# Side-chain changes in a minibinder against ribosomal protein bS6m

The target is small ribosomal subunit protein bS6m from Sordariomycetidae.

Target sequence: MLYETIGIVRSGHLPEVKELVLTAGKIILQQGGVIRDIRNWGTFSLPQAISRGQQRHTKGHYFIMRYDCGIKANEQVRKTLALDVRVIRSANVKLGNGKLETLSKFGEIRWDKLEGEV

Starting binder sequence: GIEIEVLVTGIDADNREKNRRILEREVFRAVRRLQREGFSRDQIDDFNAAFVIAFFRAVPRGRPSFRLRVHMEKQ

Computed backbone of the complex, before any changes:
Amino acid sequence: MLYETIGIVRSGHLPEVKELVLTAGKIILQQGGVIRDIRNWGTFSLPQAISRGQQRHTKGHYFIMRYDCGIKANEQVRKTLALDVRVIRSANVKLGNGKLETLSKFGEIRWDKLEGEV
Amino acid sequence: GIEIEVLVTGIDADNREKNRRILEREVFRAVRRLQREGFSRDQIDDFNAAFVIAFFRAVPRGRPSFRLRVHMEKQ
């Protein structure tokens, strides 16, 4: 099954993103999964500060992983990231049915191409 | 509840700095509206995650725009 994980990592410690991606990647690979894509999107300002690990964060470092694995491996990835205080927020999405389980409360995403947009 | 619709345009897959500015500007604007409407911090955090996910899905697909429609219920 195809999954996508987005993680927001506390900023200021560049190796922490790599460590977290490697940890999640090992869980996936050790359970027979396949990693399809890893993206480092960098640091962005947060629209409201998030408190995690007794610190108030105003910026976060975003990464995305796209991978195939079983349900149990994906649950372990989800739990591992959710429990790590270096991870300010994470979202885990199953892509195989086209739905965003964590986003169902917010409606559908429409992909529009507007005339004049480049 | 209310319906929040956000239209994001000008995404350029080859220009990370432009995309960063667009993401920050548009998500800040939407969150400030939700704050004025009295939504909870948890609801606004969930909206932020949804917005960022939509944005980062548009970039690798080479799409210059997307429209996000969200139904928000007050608690």
């Amino acid at each position: 099954m195809l999954y996508e994980t987005i993680g927001i990592v506390r900023s200021g410690h560049l190796p922490e993103v790599k460590e977290l991606v490697l940890t999640a990647g090992k869980i996936i690979l050790q359970q027979g999964g396949v990693i399809r894509d890893i993206r480092n999107w960098g640091t962005f300002s947060l629209p409201q500060a998030i408190s995690r690990g007794q610190q108030r964060h105003t910026k976060g470092h975003y990464f995305i992983m796209r991978y195939d694995c079983g349900i149990k491996a994906n649950e372990q990835v989800r739990k591992t990231l959710a429990l790590d205080v270096r991870v300010i927020r994470s979202a885990n999405v199953k892509l195989g049915n086209g739905k965003l389980e964590t986003l169902s409360k917010f409606g559908e995403i429409r992909w529009d191409k507007l005339e004049g947009e480049v | 509840g209310i319906e929040i619709e956000v239209l994001v345009t000008g995404i350029d897959a080859d220009n990370r700095e432009k995309n960063r500015r667009i993401l920050e500007r548009e998500v800040f604007r939407a969150v400030r509206r939700l704050q004025r409407e009295g939504f909870s911090r948890d609801q606004i955090d969930d909206f932020n995650a949804a917005f960022v996910i939509a944005f980062f899905r548009a970039v690798p697909r080479g799409r210059p725009s997307f429209r996000l429609r969200v139904h928000m219920e007050k608690q």

All structures and binding outcomes here are computed predictions, not measurements.

## S65R/V70I

If the binder carried S65R/V70I, would it bind more strongly? No, predicted binding stays about the same. On the binder's second strand, Ile70 meets target Ile109 where valine met target Phe106, and Arg65, like the serine it replaces, only grazes the target. The starting design remains the parent sequence, the basis for further changes and comparisons.

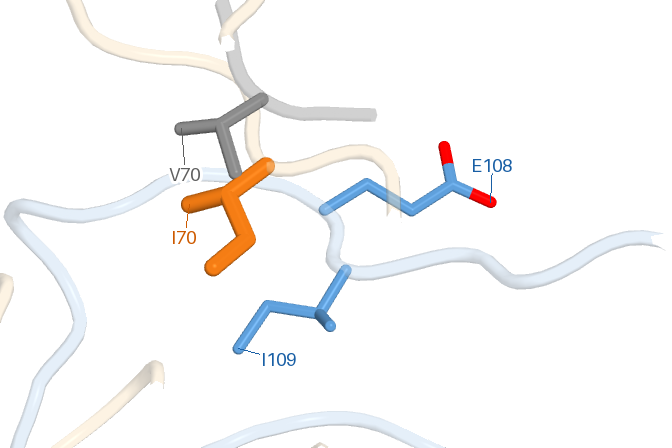
V70I is shown near target Glu108 and Ile109, with the old side chain gray, the new one orange and target residues blue. In every panel, a dashed line is a polar contact in that particular model; the description keeps to bonds found in a majority of the models.

## I44H/F56W

Is the I44H/F56W variant likely to gain or lose affinity? It is predicted to lose affinity and is dropped. In the parent's second helix, Ile44 rests against target Gln48, and Phe56 sits among target Trp41, Phe44, Tyr62 and Ile64. Tryptophan may crowd that hydrophobic patch, but the variant cannot be placed reliably, and either change could be responsible.

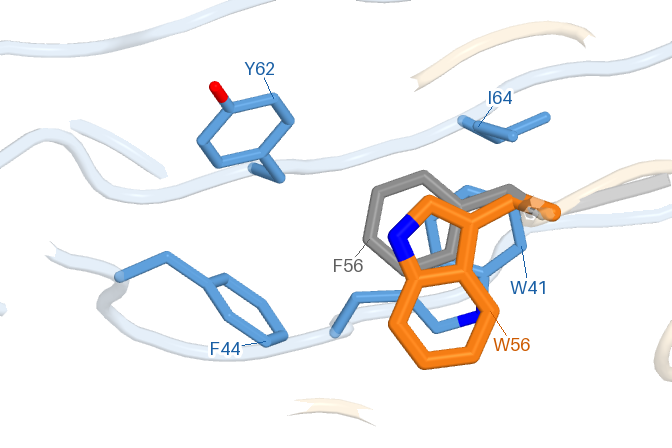
F56W is overlaid on the parent's pose beside target Trp41, Phe44, Tyr62 and Ile64.

## D45A

Does D45A enhance binding? No, it reduces predicted binding. Asp45, in the binder's second helix, hydrogen-bonds to target Gln48 and forms a salt bridge with target Arg89. Alanine's side chain can do neither, which probably explains the loss, although the modelled complex is too uncertain to inspect. Asp45 stays.

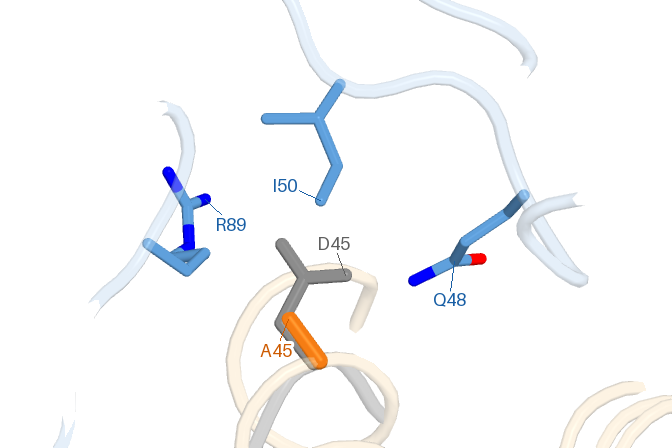
D45A is overlaid on the parent's pose near target Gln48, Ile50 and Arg89.

## L23F/I53R

Would L23F/I53R make binding stronger? Yes, modelled binding strengthens. In the binder's first helix, Phe23 keeps leucine's contact with target Phe44 and also reaches target Tyr62. In the second helix, Ile53 touched target Ile6 and Leu100; Arg53 lies along target Ile6 and Val93 and forms a salt bridge with target Glu4.

Arginine plausibly suits this mixed surface because its hydrocarbon stem ends in a positive charge. The binder also shifts, and neither change can be credited alone. Both enter the parent sequence.

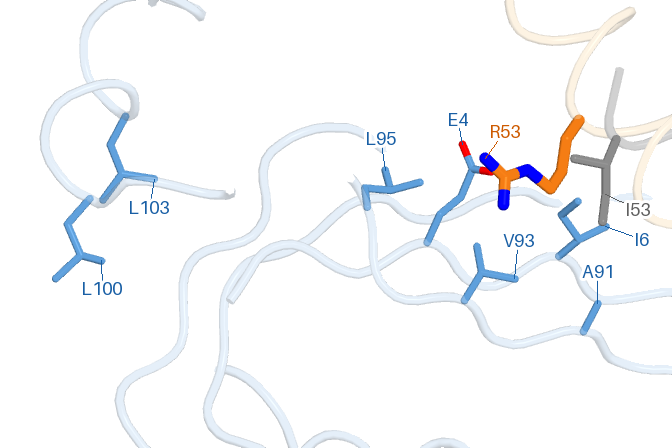
I53R is shown with nearby target residues, including Glu4, Ile6, Val93 and Leu100.

## R53M

Should R53M raise or lower affinity? It is predicted to lower it. Binder Met53 preserves the nonpolar contacts with target Ile6 and Val93 but gives up the salt bridge to target Glu4, and the binder moves. The charge appears useful in this background, and Arg53 is retained.

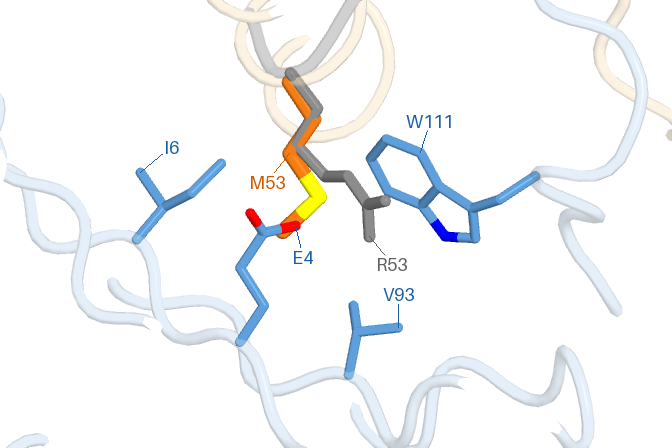
R53M is shown beside target Glu4, Ile6, Val93 and Trp111.

## D45L

Does the D45L variant improve binding? No, computed binding falls sharply, and no dependable placement emerges. Leucine branches much as aspartate does, but it cannot replace binder Asp45's salt bridge with target Arg89. Together with D45A, this suggests that the site needs a charged or polar group more than bulk. The change is discarded.

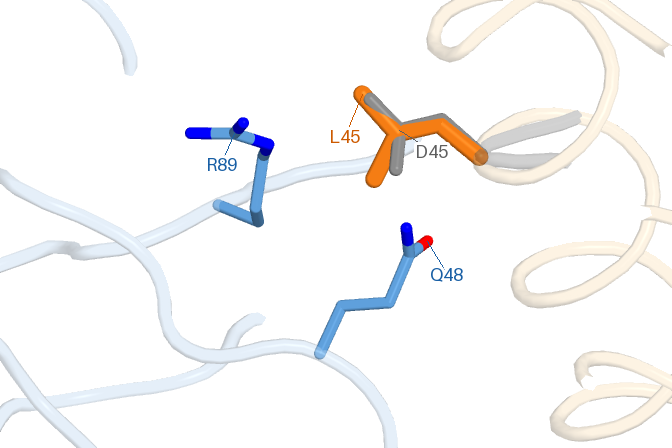
D45L is overlaid on the parent's pose beside target Gln48 and Arg89.

## P60E

With P60E, would the binder hold the target more tightly? Yes, much more tightly in the prediction. Pro60, in the binder's second helix, touches target Trp41. Glutamate keeps that contact and adds a salt bridge to target Arg66 as the binder shifts.

The new pairing apparently outweighs having the negative charge of target Asp37 nearby. Removing a proline may also help the helix. Glu60 joins the parent sequence.

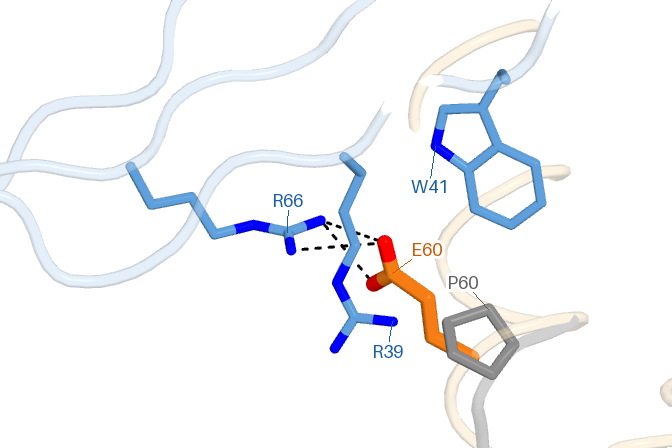
P60E is shown with target Arg39, Trp41 and Arg66.

## E24K/A54T

Is E24K/A54T likely to gain or lose affinity? A loss is predicted. Glu24, in the binder's first helix, hydrogen-bonds to both the backbone and side chain of target Ser45, whereas Lys24 bonds to the backbone of target Val118. Binder position 54 makes no lasting contact as alanine or threonine. Losing the Ser45 bonds is therefore the likelier cause, though it is not tested alone. Neither change is kept.

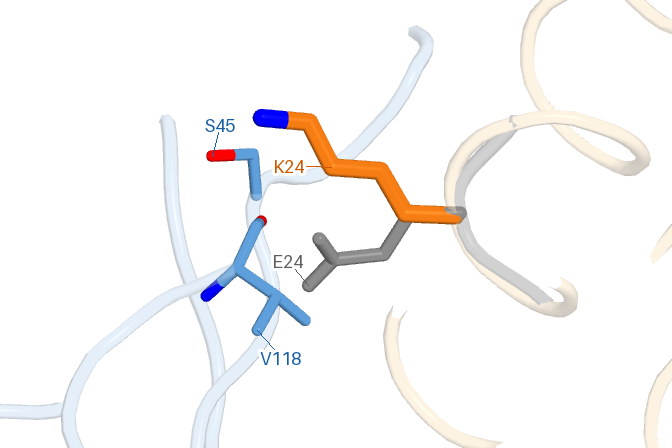
E24K is shown with target Ser45 and Val118.

## A50F

Does A50F enhance binding? No, predicted binding is essentially unaltered. Ala50, in the binder's second helix, has no stable partner, while phenylalanine reaches target Ser104, Phe106, Glu108 and Ile109. The contacts do not explain why this added packing brings no benefit. The parent sequence keeps Ala50.

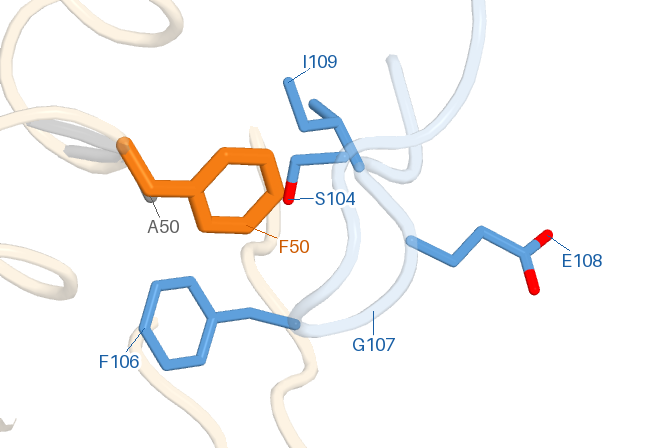
A50F is shown beside target Ser104, Phe106, Gly107, Glu108 and Ile109.

## Q43E/R53I

If the binder carried Q43E/R53I, would binding get stronger? No, it is expected to weaken greatly. In the binder's second helix, Glu43 meets target Lys105 and Phe106, where glutamine had no regular contact. Binder Ile53 touches target Ile6, Val93 and Trp111 but cannot pair with target Glu4. Losing arginine may contribute, even though binder Arg57 picks up a bridge to Glu4, but the two changes cannot be separated. Both are dropped.

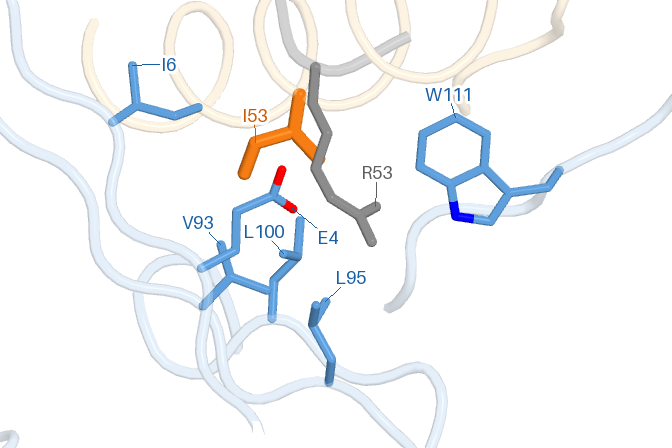
R53I is shown among target residues including Glu4, Ile6, Val93 and Trp111.

## Q75M

Would Q75M gain or lose affinity? Probably neither, as computed affinity holds. Position 75 ends the binder in a loop, and neither glutamine nor methionine consistently reaches the target, so a more hydrophobic side chain presumably has little to offer. Gln75 stays.

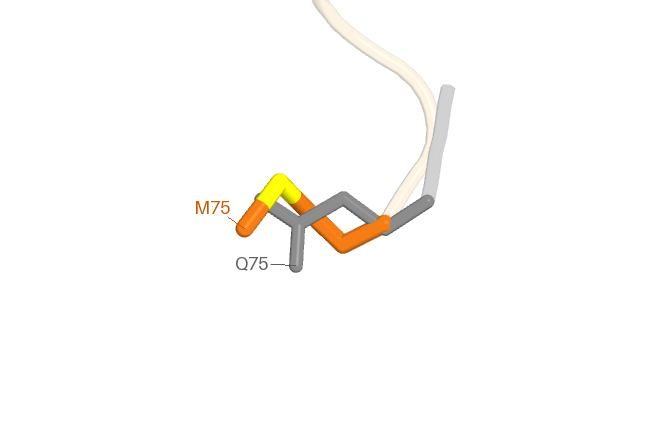
Q75M is shown with no target residue close enough to draw.

## R41Q

Does R41Q strengthen binding? No, modelled binding is about the same. Arg41, in the binder's second helix, touches target Gln48 and hydrogen-bonds to the backbone of target Ala49, but lies near the like charge of target Arg89. Glutamine instead hydrogen-bonds to Gln48 and avoids that repulsion. Gains and losses may cancel, and the parent sequence is unchanged.

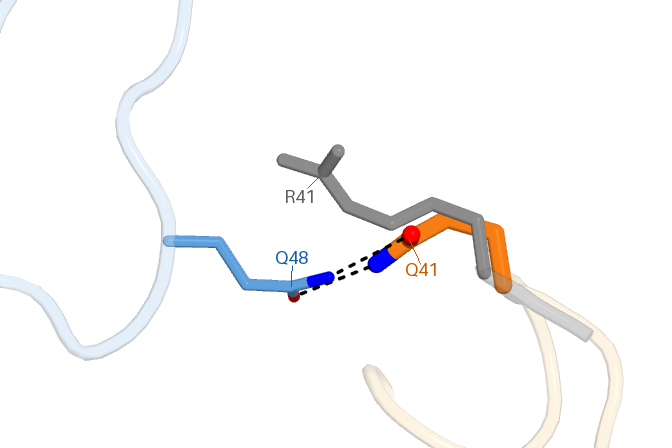
R41Q is shown beside target Gln48.

## R53L/E60R

Would R53L/E60R tighten binding? No, predicted binding weakens. Binder Leu53 keeps contact with target Ile6 and Val93 but loses the salt bridge to target Glu4. Binder Arg60 pairs with Glu4 instead, yet puts a positive charge beside target Arg66, which Glu60 attracted. That reversal is a plausible cost, although either change may contribute. Neither is carried forward.

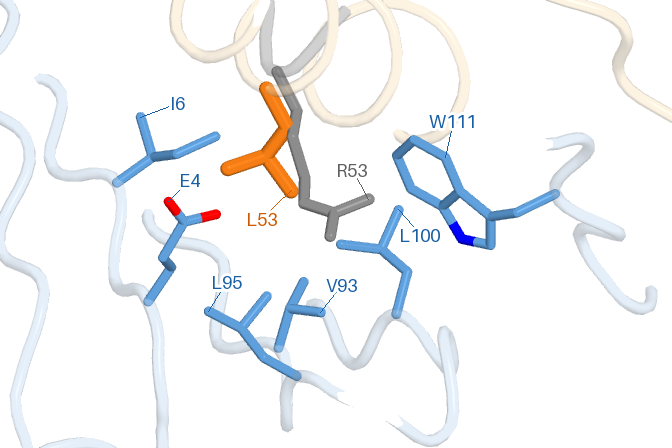
R53L is shown among target residues including Glu4, Ile6, Val93 and Trp111.

## A50K/V52A

Is the A50K/V52A variant likely to gain or lose affinity? It is predicted to gain. In the binder's second helix, Lys50 finds no consistent partner, just as alanine found none. Binder Ala52 keeps valine's contact with target Tyr62 but no longer reaches target Ile6.

The binder shifts, and its Arg57 gains a salt bridge to target Glu4. A smaller residue at position 52 may let the helix settle differently, but the contacts give no clear explanation. Both changes enter the parent sequence.

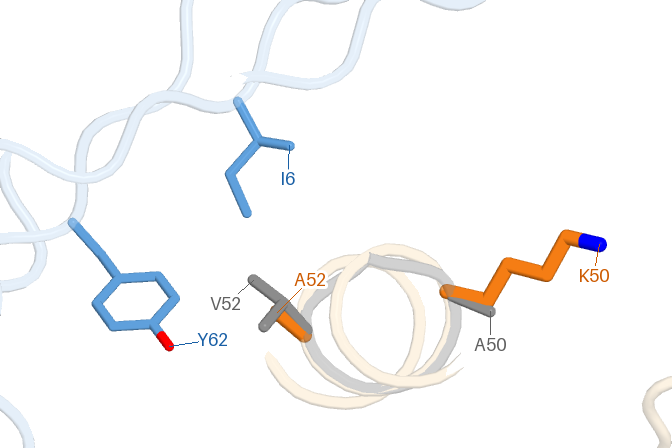
V52A and A50K are shown with target Ile6 and Tyr62.

## R20W/F23Y

Does R20W/F23Y enhance binding? No, it greatly reduces predicted binding. In the binder's first helix, Trp20 leans on target Phe44 as arginine did. Binder Tyr23 also keeps Phe44 but loses target Tyr62, as does binder Ala52. The added hydroxyl or the bulky tryptophan may disturb this aromatic cluster. The pair is rejected.

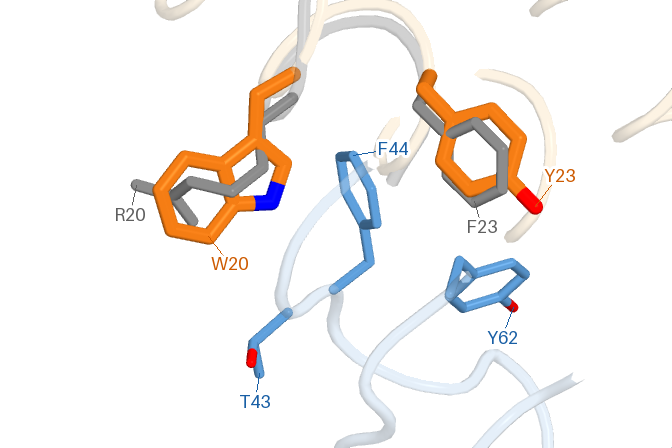
R20W and F23Y are shown with target Thr43, Phe44 and Tyr62.

## R53M in the current parent sequence

Would R53M strengthen binding now that the binder carries Lys50, Ala52 and Glu60? No, computed binding stays about level. Binder Met53 lies against target Glu4, Ile6 and Val93 without arginine's salt bridge, and binder Asn48 gains a hydrogen bond to target Tyr62.

That bond, or binder Arg57's pairing with Glu4, may compensate, but the contacts do not settle why the same change was costly earlier. Its effect seems to depend on the surrounding sequence. Arg53 stays.

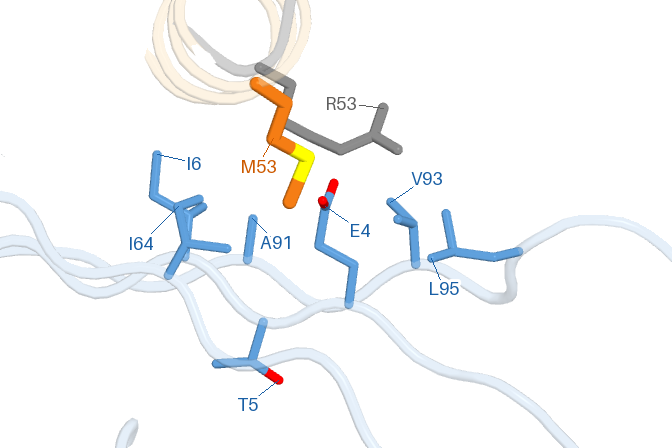
R53M is shown among target residues including Glu4, Ile6, Ile64 and Val93.

## F23V/F56L

Should F23V/F56L raise or lower affinity? A large drop is predicted. Binder Val23 still touches target Phe44 but falls short of target Tyr62. Binder Leu56 keeps target Trp41 and Ile64 while losing Phe44 and Tyr62. The smaller side chains probably leave this aromatic surface poorly covered, though the share of each is unknown. Both phenylalanines remain.

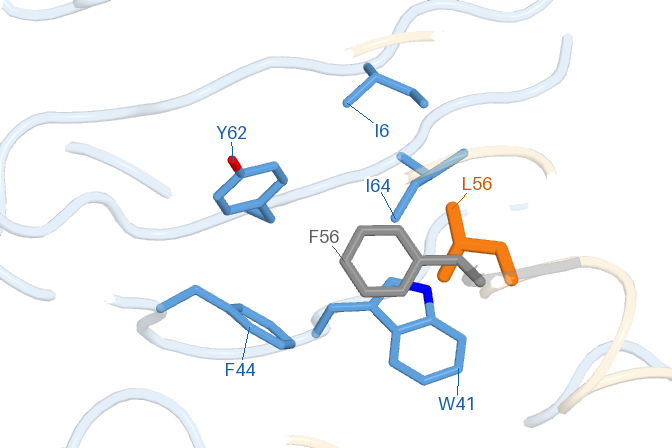
F56L is shown with target Ile6, Trp41, Phe44, Tyr62 and Ile64.

## A49L

Does the A49L variant enhance binding? Yes, predicted binding improves. Ala49, in the binder's second helix, only brushes target Ala91, whereas leucine extends to Ile6, Ile8, Ser90 and Ala91 on the target's strands. It seems to fill a largely nonpolar space that alanine leaves open. Binder Asp45 also regains its hydrogen bond to target Gln48. Leu49 is kept.

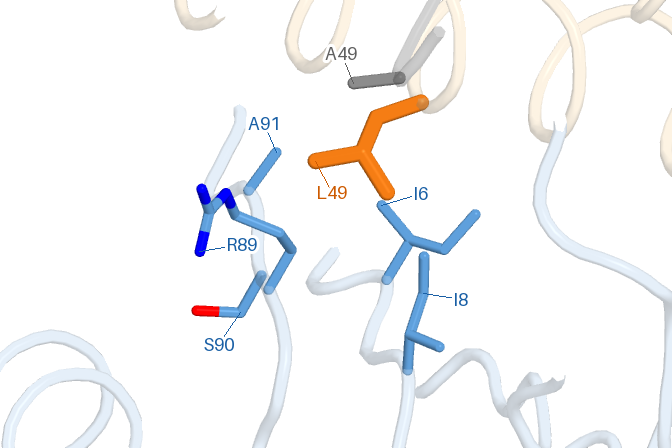
A49L is shown with target Ile6, Ile8, Arg89, Ser90 and Ala91.

## L23F/A49L/A50K/V52A/I53R/P60E

The best design overall combines these changes. It is predicted to bind far better than the starting design, and its interface is modelled with confidence.

Final binder sequence: GIEIEVLVTGIDADNREKNRRIFEREVFRAVRRLQREGFSRDQIDDFNLKFARAFFRAVERGRPSFRLRVHMEKQ

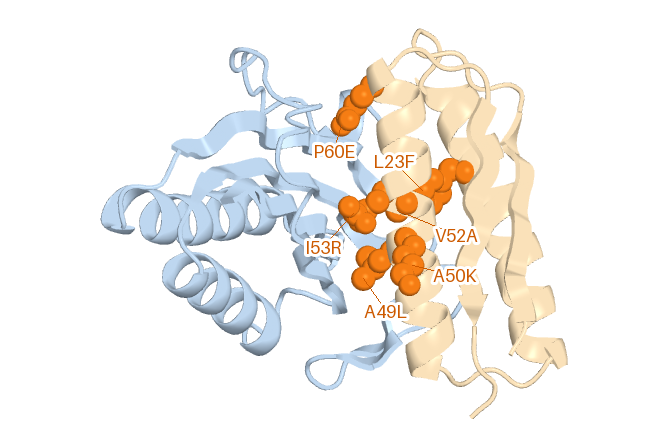
The whole final complex shows the target in pale blue and the binder in pale orange, with side chains that differ from the start as orange spheres.

## What this target wants from a binder

The predictions favor a close-fitting hydrophobic center. Binder Phe23 and Phe56 together cover target Trp41, Phe44, Tyr62 and Ile64, while binder Leu49 fills the space by target Ile6 and Ile8. A small alanine at binder position 52 also fits, although its benefit is seen only together with Lys50.

Around that center, they favor matched polar groups: binder Asp45 against target Arg89, binder Glu60 against target Arg66 and, less certainly, binder Glu24 against target Ser45. Binder position 53 suits a long side chain lying across target Ile6 and Val93. Arginine, which also pairs with target Glu4, is the most dependable choice there, and methionine matches it in only one background.

The predictions disfavor nonpolar replacements for binder Asp45. Paired changes also caution against positive charges at binder positions 24 and 60, and against either shrinking or enlarging Phe23 and Phe56. The changes tried at binder positions 41, 65, 70 and 75, like a large ring at position 50, bring no predicted gain.